# Side-chain changes in a minibinder against a TetR-family protein

The target is a TetR-family bacterial regulatory protein from Arachnia, possibly a single domain of it: MGRPSKFNEETLLDAALVVVDRDGKAATTAGIAAAVGARVGSLYYRFANREVLLLALWVRSIRRFQIDFLAAAGSSRDPGEALAAAAVAIPRYCREHPGEARSLTLFRHEEVLARLEAGGDELAACPGDLREAARGLNDEVVAVMADLTRRRFGSLEPLELVRIAVQQTTYGLVRPFLGSGAGPIPAWLDDMVAAMVPAALAVADSPGWSKGRG

The starting design is a 73-residue, three-helix minibinder: QTLEELVEDFLRAFQRLDEAIEDSDDDDVSSADLLERLFSGDFGGSDDDDIEELEADAQRALKKLLDYVKRNQ

Structure prediction before any mutation:
């Protein structure tokens, strides 16, 4: 039976955040242990392996981002304005919290879901509470996006288009600025994102758009 | 060409590609994964000539949108 760590999980993840901000996916448990003044064995006592440690950081960073995204999504009674505000929250959050934003790139959610079920994968060793958190990670965001879509269009038919426009396209525009040495996220990107969402919603209003998916 | 037209062209091209991949049942490529491939320029070797053409169309539409963005820096 091992002795409890001197460092709680939040302290270890704060150290991991600093190392990931510096090194990205090259971050090592030795580097993280050094950053917090712990032995590597102390980290392995809490996290089965490096991938599980990075998964825990990634889940925390996504949830922190989601606080701002969901606040923006609730910021207007008009669902179109709320969707635009949610999209703009992405570059704003990433500009204000660059280390957290870099951690958002550690995994893709679809990758994580597959790896959690792959018997030989290091992520399969994650504890049950982290596994459930990772699986349900996007549930609240999906529910809010569905609510806004239903209120804007009277149906969920355009939900995928709305999610692509608000979340995925916006993240794609922001992502090149999250790398080491990329410089600050430019302010004009916020204006671009703000203008793109109404354009995308107008596309979703077009007769026959959803039939083209056929 | 307006921003709205560029966004529509990109979203339409992406939708066609996404539908073709979903219908092919070719692998577990999500819409999010596909979109990231387009932004990175990393096109995997599809055997399907129709999918390759749709990828090229989506890439061209994305490039026009990104060029518009760069001009407004």
């Amino acid at each position: 039976m091992g002795r409890p760590s001197k460092f709680n999980e939040e302290t270890l993840l704060d150290a991991a955040l600093v190392v990931v901000d510096r090194d990205g996916k090259a971050a090592t448990t030795a580097g993280i242990a050094a950053a917090v003044g712990a032995r590597v064995g102390s980290l392995y006592y809490r996290f089965a392996n490096r991938e599980v440690l990075l998964l825990a950081l990634w889940v925390r960073s996504i949830r922190r981002f989601q606080i701002d995204f969901l606040a923006a999504a609730g910021s207007s009674r008009d669902p179109g304005e709320a969707l635009a505000a949610a999209a703009v929250a992405i570059p704003r959050y990433c500009r204000e919290h660059p280390g957290e934003a870099r951690s958002l790139t550690l995994f893709r959610h679809e990758e994580v879901l597959a790896r959690l079920e792959a018997g030989g994968d290091e992520l399969a060793a994650c504890p049950g509470d982290l596994r459930e958190a990772a699986r349900g990670l996007n549930d609240e965001v999906v529910a809010v996006m569905a609510d806004l879509t239903r209120r804007r269009f009277g149906s969920l038919e355009p939900l995928e288009l709305v999610r692509i426009a608000v979340q995925q396209t916006t993240y794609g525009l922001v992502r090149p600025f999250l790398g080491s040495g990329a410089g600050p996220i430019p302010a004009w990107l916020d204006d671009m994102v703000a203008a793109m969402v109404p354009a995308a919603l107008a596309v979703a209003d077009s007769p026959g758009w959803s039939k083209g998916r056929g | 060409q307006t921003l709205e037209e560029l966004v529509e062209d990109f979203l339409r091209a992406f939708q066609r590609l996404d539908e073709a991949i979903e219908d092919s049942d070719d692998d577990d490529v999500s819409s999010a994964d596909l979109l990231e491939r387009l932004f990175s320029g990393d096109f995997g070797g599809s055997d399907d000539d129709d999918i390759e053409e749709l990828e090229a169309d989506a890439q061209r539409a994305l490039k026009k949108l990104l060029d518009y963005v760069k001009r407004n820096q």

The site is a largely helical surface between target residues Glu160 and Val203, bordered by loops carrying Arg108, Trp209 and Arg213. Below, residues numbered above 100 belong to the target, and all others to the binder. Every structure and binding effect described here is predicted by computation, and none has been measured. Each variant is compared with the baseline, the best design up to that point.

## Aromatic and polar contacts around the site

The first variant changes Phe39 to Trp in binder helix 2, where the phenyl ring rests on the target's Thr169, Gly172 and Leu173. The modelled interface is essentially unchanged. Tryptophan keeps Gly172 and Leu173 but gives up Thr169, so the larger ring seems to fit without adding useful packing.

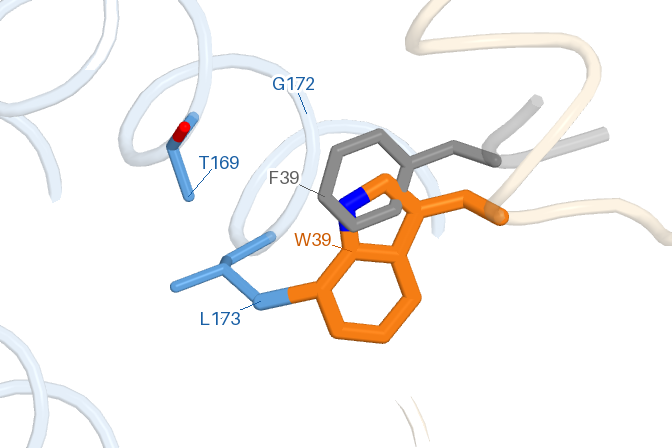
Phe39 to Trp beside Thr169, Gly172 and Leu173, with the old side chain gray, the new one orange and target residues blue, as in all close-ups. The close-ups each come from a single predicted structure, whose polar contacts are dashed; the text goes by what most predictions agree on, which may be fewer bonds.

Glu19 to Asp shortens a helix 1 side chain that lies against the target's Arg213, forming a salt bridge with it and a hydrogen bond to its backbone. The modelled interface deteriorates. No reliable pose emerges, but since the charge is conserved, lost reach or aspartate's lower helix propensity may be responsible.

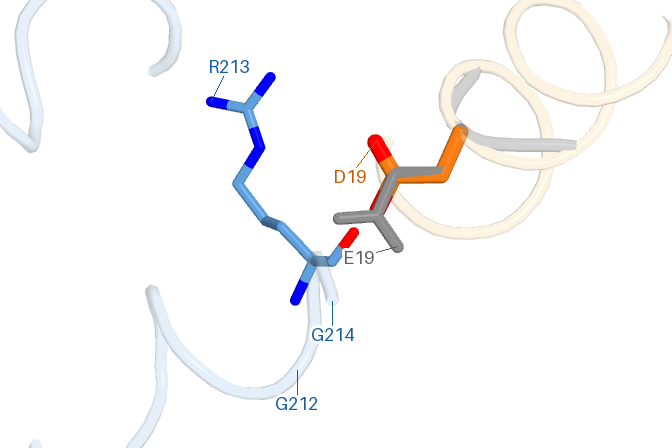
Glu19 to Asp near Gly212, Arg213 and Gly214, with the variant laid onto the earlier design's pose.

At the binder's C-terminus, Gln73 to Asp replaces a residue that leans on the target's Trp188. This variant is inferior by the score. Its placement is also uncertain, though a short, charged side chain plausibly covers an indole ring less well than glutamine does.

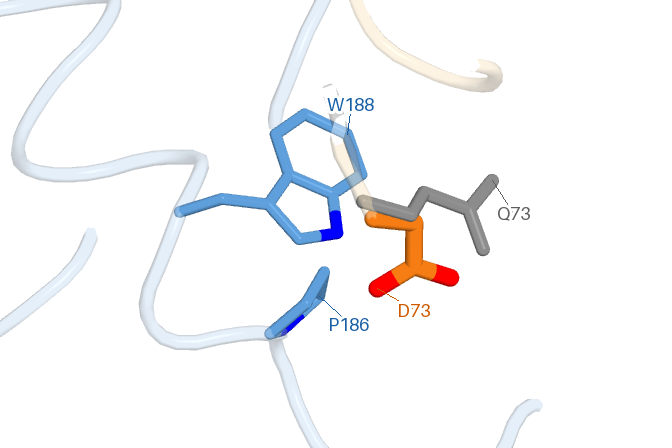
Gln73 to Asp near the target's Pro186 and Trp188.

Gln15 to Phe alters a helix 1 position in contact with the target's Trp209 and Arg213. Here the modelled interface improves, and the variant becomes the baseline. The ring retains Trp209, leaves Arg213 and reaches Glu160, Leu161 and Ile164. It probably buries a mostly nonpolar patch that glutamine left underused.

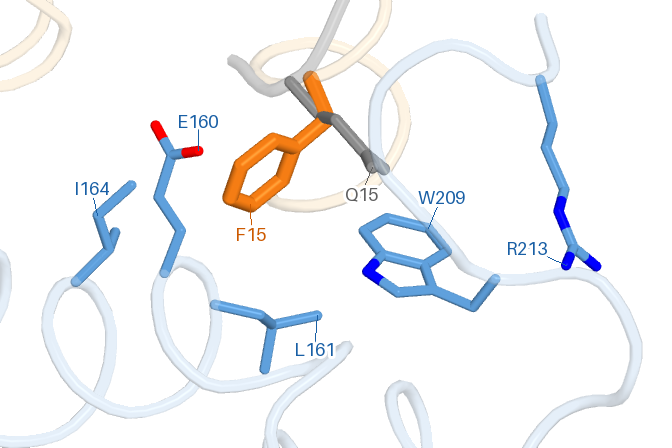
Gln15 to Phe among the target's Glu160, Leu161, Ile164, Trp209 and Arg213.

## The surface around Met192 and Thr169

In helix 3, Val69 sits against the target's Trp188 and Met192. Changing Val69 to Phe leaves the score about level. The ring exchanges Trp188 for Ala195 while keeping Met192, and elsewhere Phe15 meets Lys211 and Ala32 meets Gln168. The gains and the loss may cancel, and valine stays.

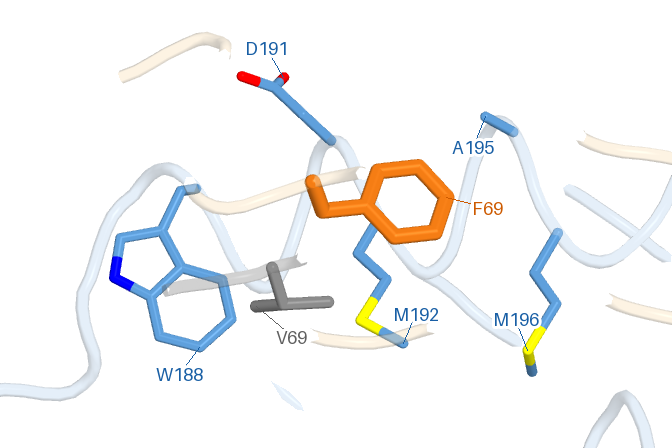
Val69 to Phe near the target's Trp188, Met192 and Ala195.

Phe10 to Trp enlarges a helix 1 residue that only grazes the target's Thr169. The modelled interface neither improves nor deteriorates. Tryptophan hydrogen-bonds to Thr169, and Leu66 gains contact with Leu173. A new hydrogen bond may yield little when its partners must first give up water.

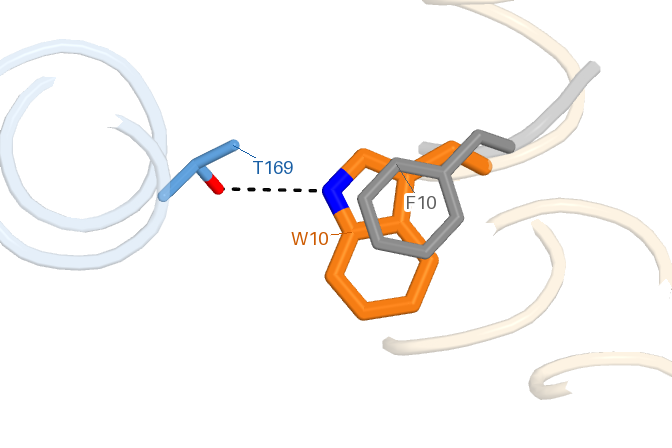
Phe10 to Trp beside the target's Thr169.

## Helix 2 along Gln168 and Gly172

Phe39 to Leu removes the ring lying across the target's Thr169, Gly172 and Leu173. By the score, the result is inferior. Leucine holds only Leu173, and the binder shifts. Ser30 and Ser31 lose hydrogen bonds to Glu110 and Glu160, Ser31 replaces Leu35 on Gln168, Leu35 moves to Gly172, and Asp33 pairs with Arg175. Because tryptophan is tolerated, the flat surface exposed at glycine appears to prefer a broad aromatic face.

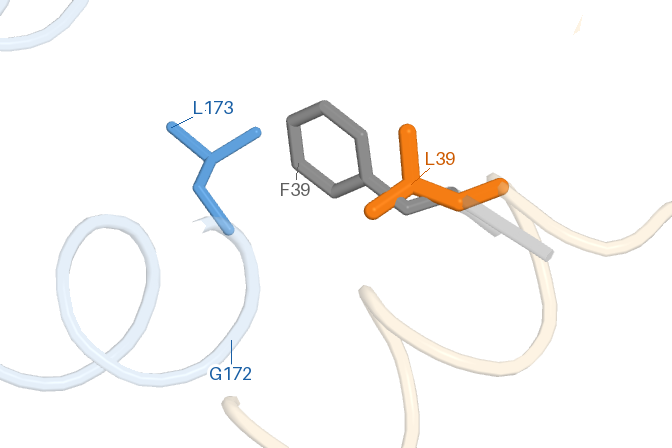
Phe39 to Leu at the target's Gly172 and Leu173, with the old binder laid onto the new pose.

Asp33 to Gln neutralizes a residue that forms a salt bridge with the target's Arg108 but also lies near the like-charged Glu110. The score hardly moves. Glutamine only brushes these residues, suggesting that the attraction and repulsion it removes were roughly balanced.

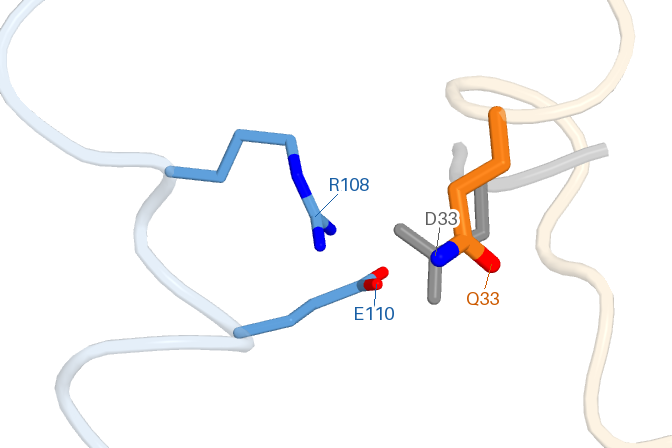
Asp33 to Gln near the target's Arg108 and Glu110.

Leu35 to Ser places a small polar group where leucine rests on the target's Gln168. The modelled interface deteriorates with this change. Serine still touches Gln168, while Ser31 loses its hydrogen bond to Glu160. A hydroxyl may be costly to bury here, and serine is also a comparatively poor helix former.

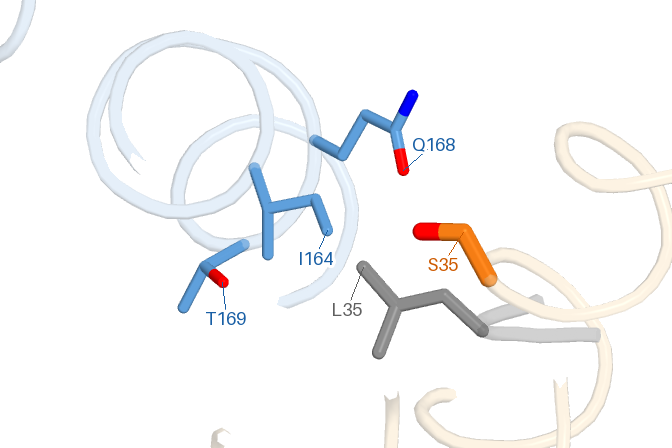
Leu35 to Ser near the target's Ile164, Gln168 and Thr169.

## Helix 1 and the start of helix 2

Val7 to Ala trims a helix 1 side chain set against the target's Met196, Ala199 and Ala200. The variant is superior by the score and is carried forward as the baseline. Alanine touches Ala195 instead, while Glu4 gains Pro198 and Glu8 gains Ala199 and Ala202. Removing the branched side chain probably lets the binder helix settle closer to this alanine-rich target helix.

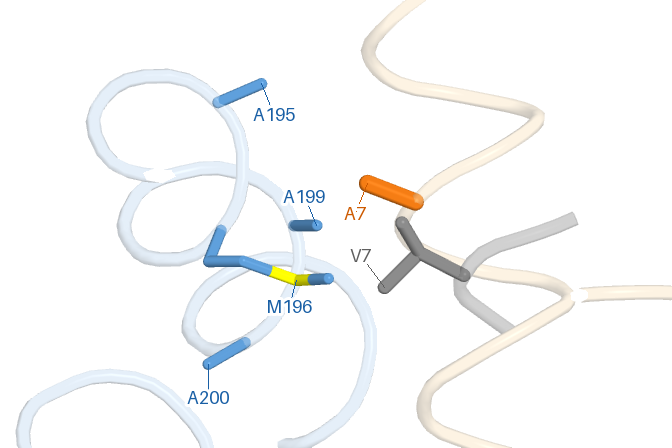
Val7 to Ala facing the target's Ala195, Met196, Ala199 and Ala200.

Ser31 to Ala removes a helix 2 hydroxyl from a residue now only marginally in contact with the target's Glu160 and Gln168. The modelled interface holds steady. Alanine is similarly loose against Ile164 and Gln168, so the hydroxyl seems to contribute little in this baseline.

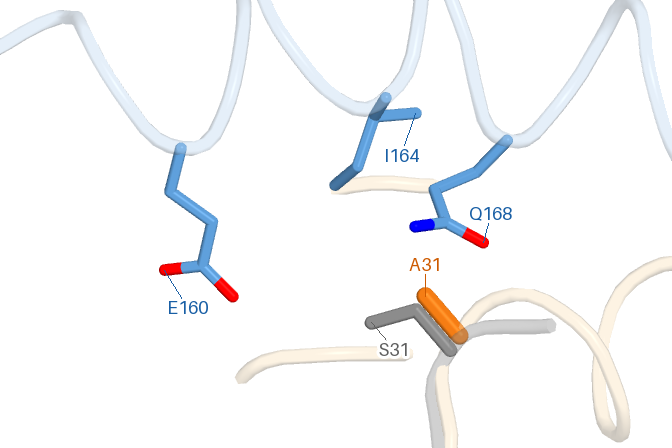
Ser31 to Ala near the target's Glu160, Ile164 and Gln168.

Glu8 to Trp introduces a large ring where glutamate lies along the target's Ala199, Ala202 and Val203. The modelled interface deteriorates sharply. The binder can no longer be placed with confidence, so any explanation is tentative, but a rigid indole may not fit where the helices approach closely.

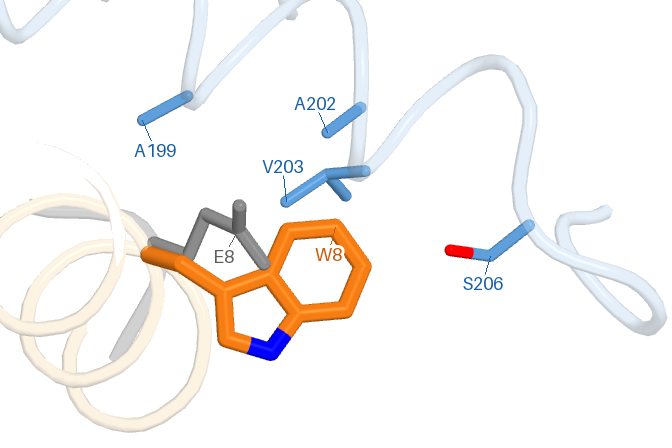
Glu8 to Trp near the target's Ala199, Ala202, Val203 and Ser206.

Glu8 to Asn puts a shorter, neutral side chain against the same target surface. It, too, is far inferior by the score. Asparagine scarcely reaches Ala199, Ala202 and Val203, and Glu19 loses its salt bridge with Arg213. Together, the two variants suggest a need for a long, flexible, helix-compatible side chain, although a role for the charge cannot be excluded.

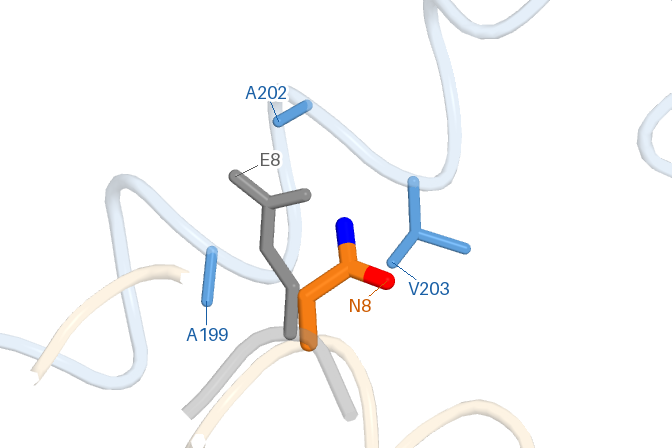
Glu8 to Asn beside the target's Ala199, Ala202 and Val203.

Near the start of helix 1, Leu3 to His changes a residue resting on the target's Ala195. The score marks this variant as inferior. Histidine keeps that contact, so the contacts alone do not explain the decline. Its polar ring may simply be a poorer partner for a methyl group.

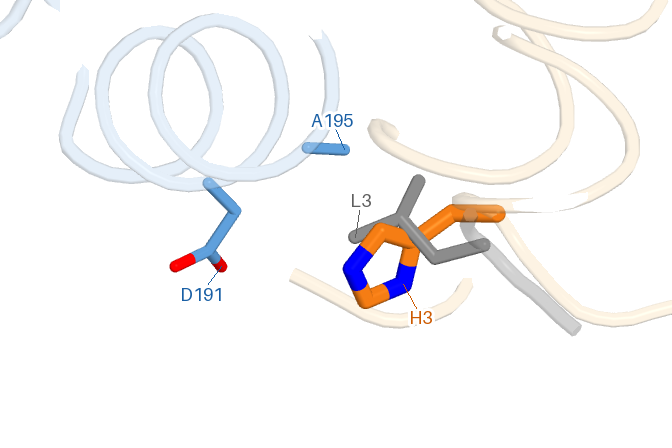
Leu3 to His near the target's Asp191 and Ala195.

Asp18 to His removes a negative charge close to the target's Glu160. The modelled interface is comparable to the baseline. Histidine hydrogen-bonds to Glu160 and lies against both it and Ile164. The contacts look favorable and leave the flat outcome unexplained.

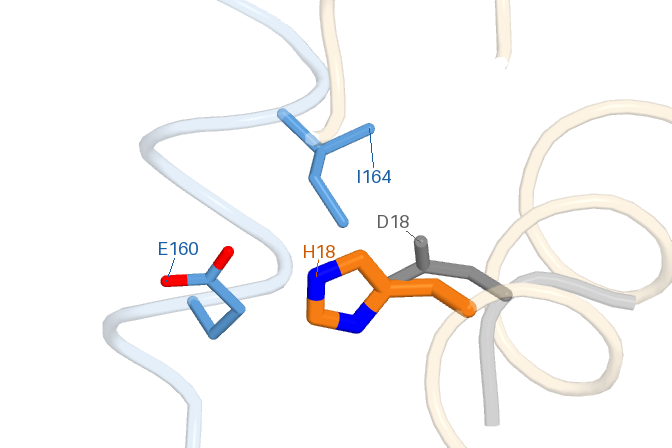
Asp18 to His beside the target's Glu160 and Ile164.

Glu4 to Met substitutes a nonpolar chain for a glutamate touching the target's Pro198. There is no appreciable difference by the score. Methionine keeps Pro198 and adds Ala199, perhaps in too exposed a position for the extra contact to matter.

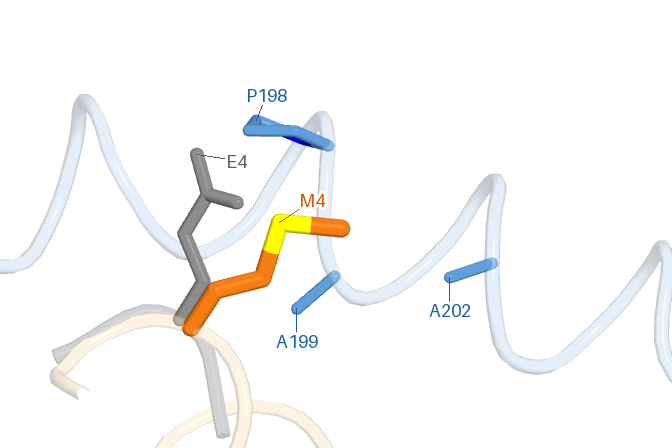
Glu4 to Met near the target's Pro198, Ala199 and Ala202.

## The Gln168 surface and the far end of helix 1

Leu35 to Ala reduces the helix 2 side chain on the target's Gln168 to a methyl group. The modelled interface improves, making this variant the baseline. Alanine contacts Thr169, as Phe14 now does, and Ser31 and Ala32 settle on Gln168. Leucine may have held the surfaces apart. The contrast with serine suggests that a small residue helps here when it is also nonpolar and favors a helix.

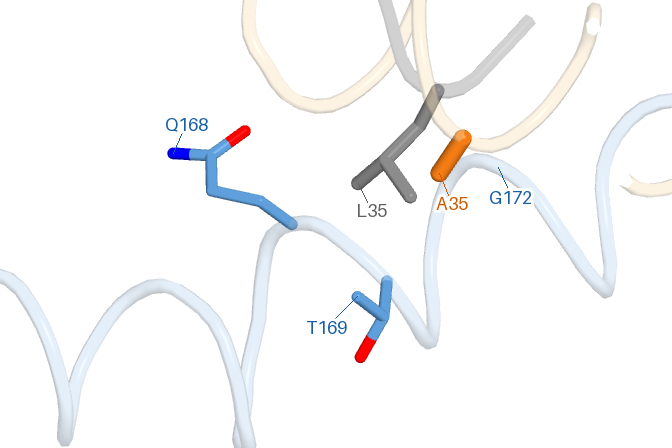
Leu35 to Ala near the target's Gln168, Thr169 and Gly172.

Ile21 to Val shortens a helix 1 residue with no persistent target contact. The score is much the same, and the change is not kept. Valine likewise makes no lasting contact, consistent with a position outside the interface.

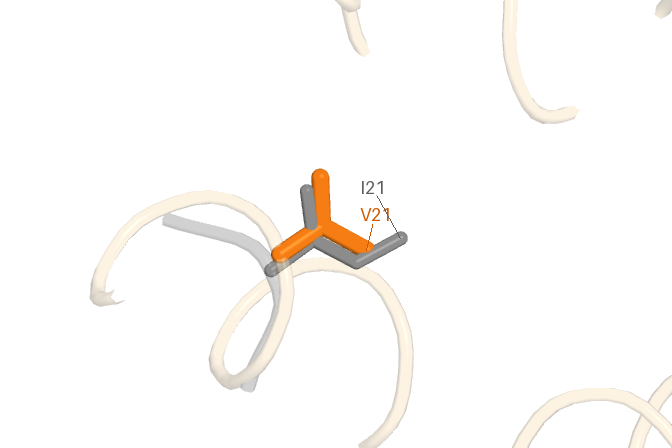
Ile21 to Val, with no target residue close enough to be drawn.

## What the target favors

The best design combines Gln15 to Phe, Val7 to Ala and Leu35 to Ala. Its interface is confidently modelled and far superior to the starting one by the score.

Its sequence is: QTLEELAEDFLRAFFRLDEAIEDSDDDDVSSADLAERLFSGDFGGSDDDDIEELEADAQRALKKLLDYVKRNQ

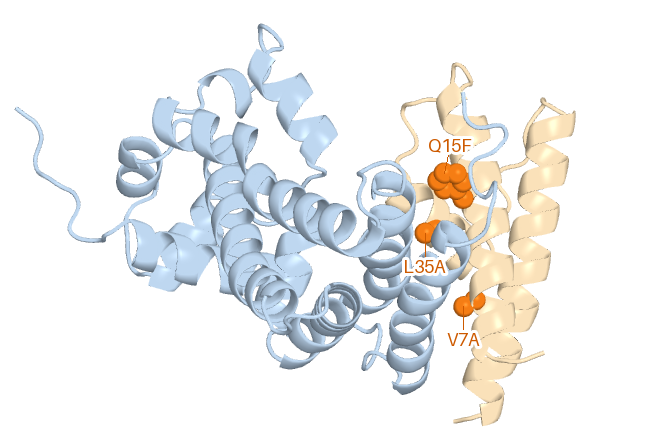
The final complex, with the target pale blue, the binder pale orange and the side chains that differ from the start as orange spheres.

The predictions favor aromatic rings on broad, mostly nonpolar target surfaces: binder Phe15 against Leu161, Ile164 and Trp209, and Phe or Trp at position 39 over Gly172 and Leu173. Where the helices can draw together, they favor alanine, at position 7 near Ala195 and position 35 near Thr169.

They also favor keeping Glu8 along Ala199, Ala202 and Val203, Glu19 beside Arg213, Leu3 on Ala195 and Gln73 on Trp188. Leu11 against Leu161 and Ala200, and the salt bridge from Glu36 to Arg175, also support the modelled interface but are untested.

The changes to avoid, by these predictions, are above all Trp or Asn at position 8, followed by Asp at 19 or 73, His at 3, Ser at 35 and Leu at 39. The substitutions tried at positions 4, 10, 18, 21, 31, 33 and 69 make little difference, so an added contact does not by itself imply stronger predicted binding.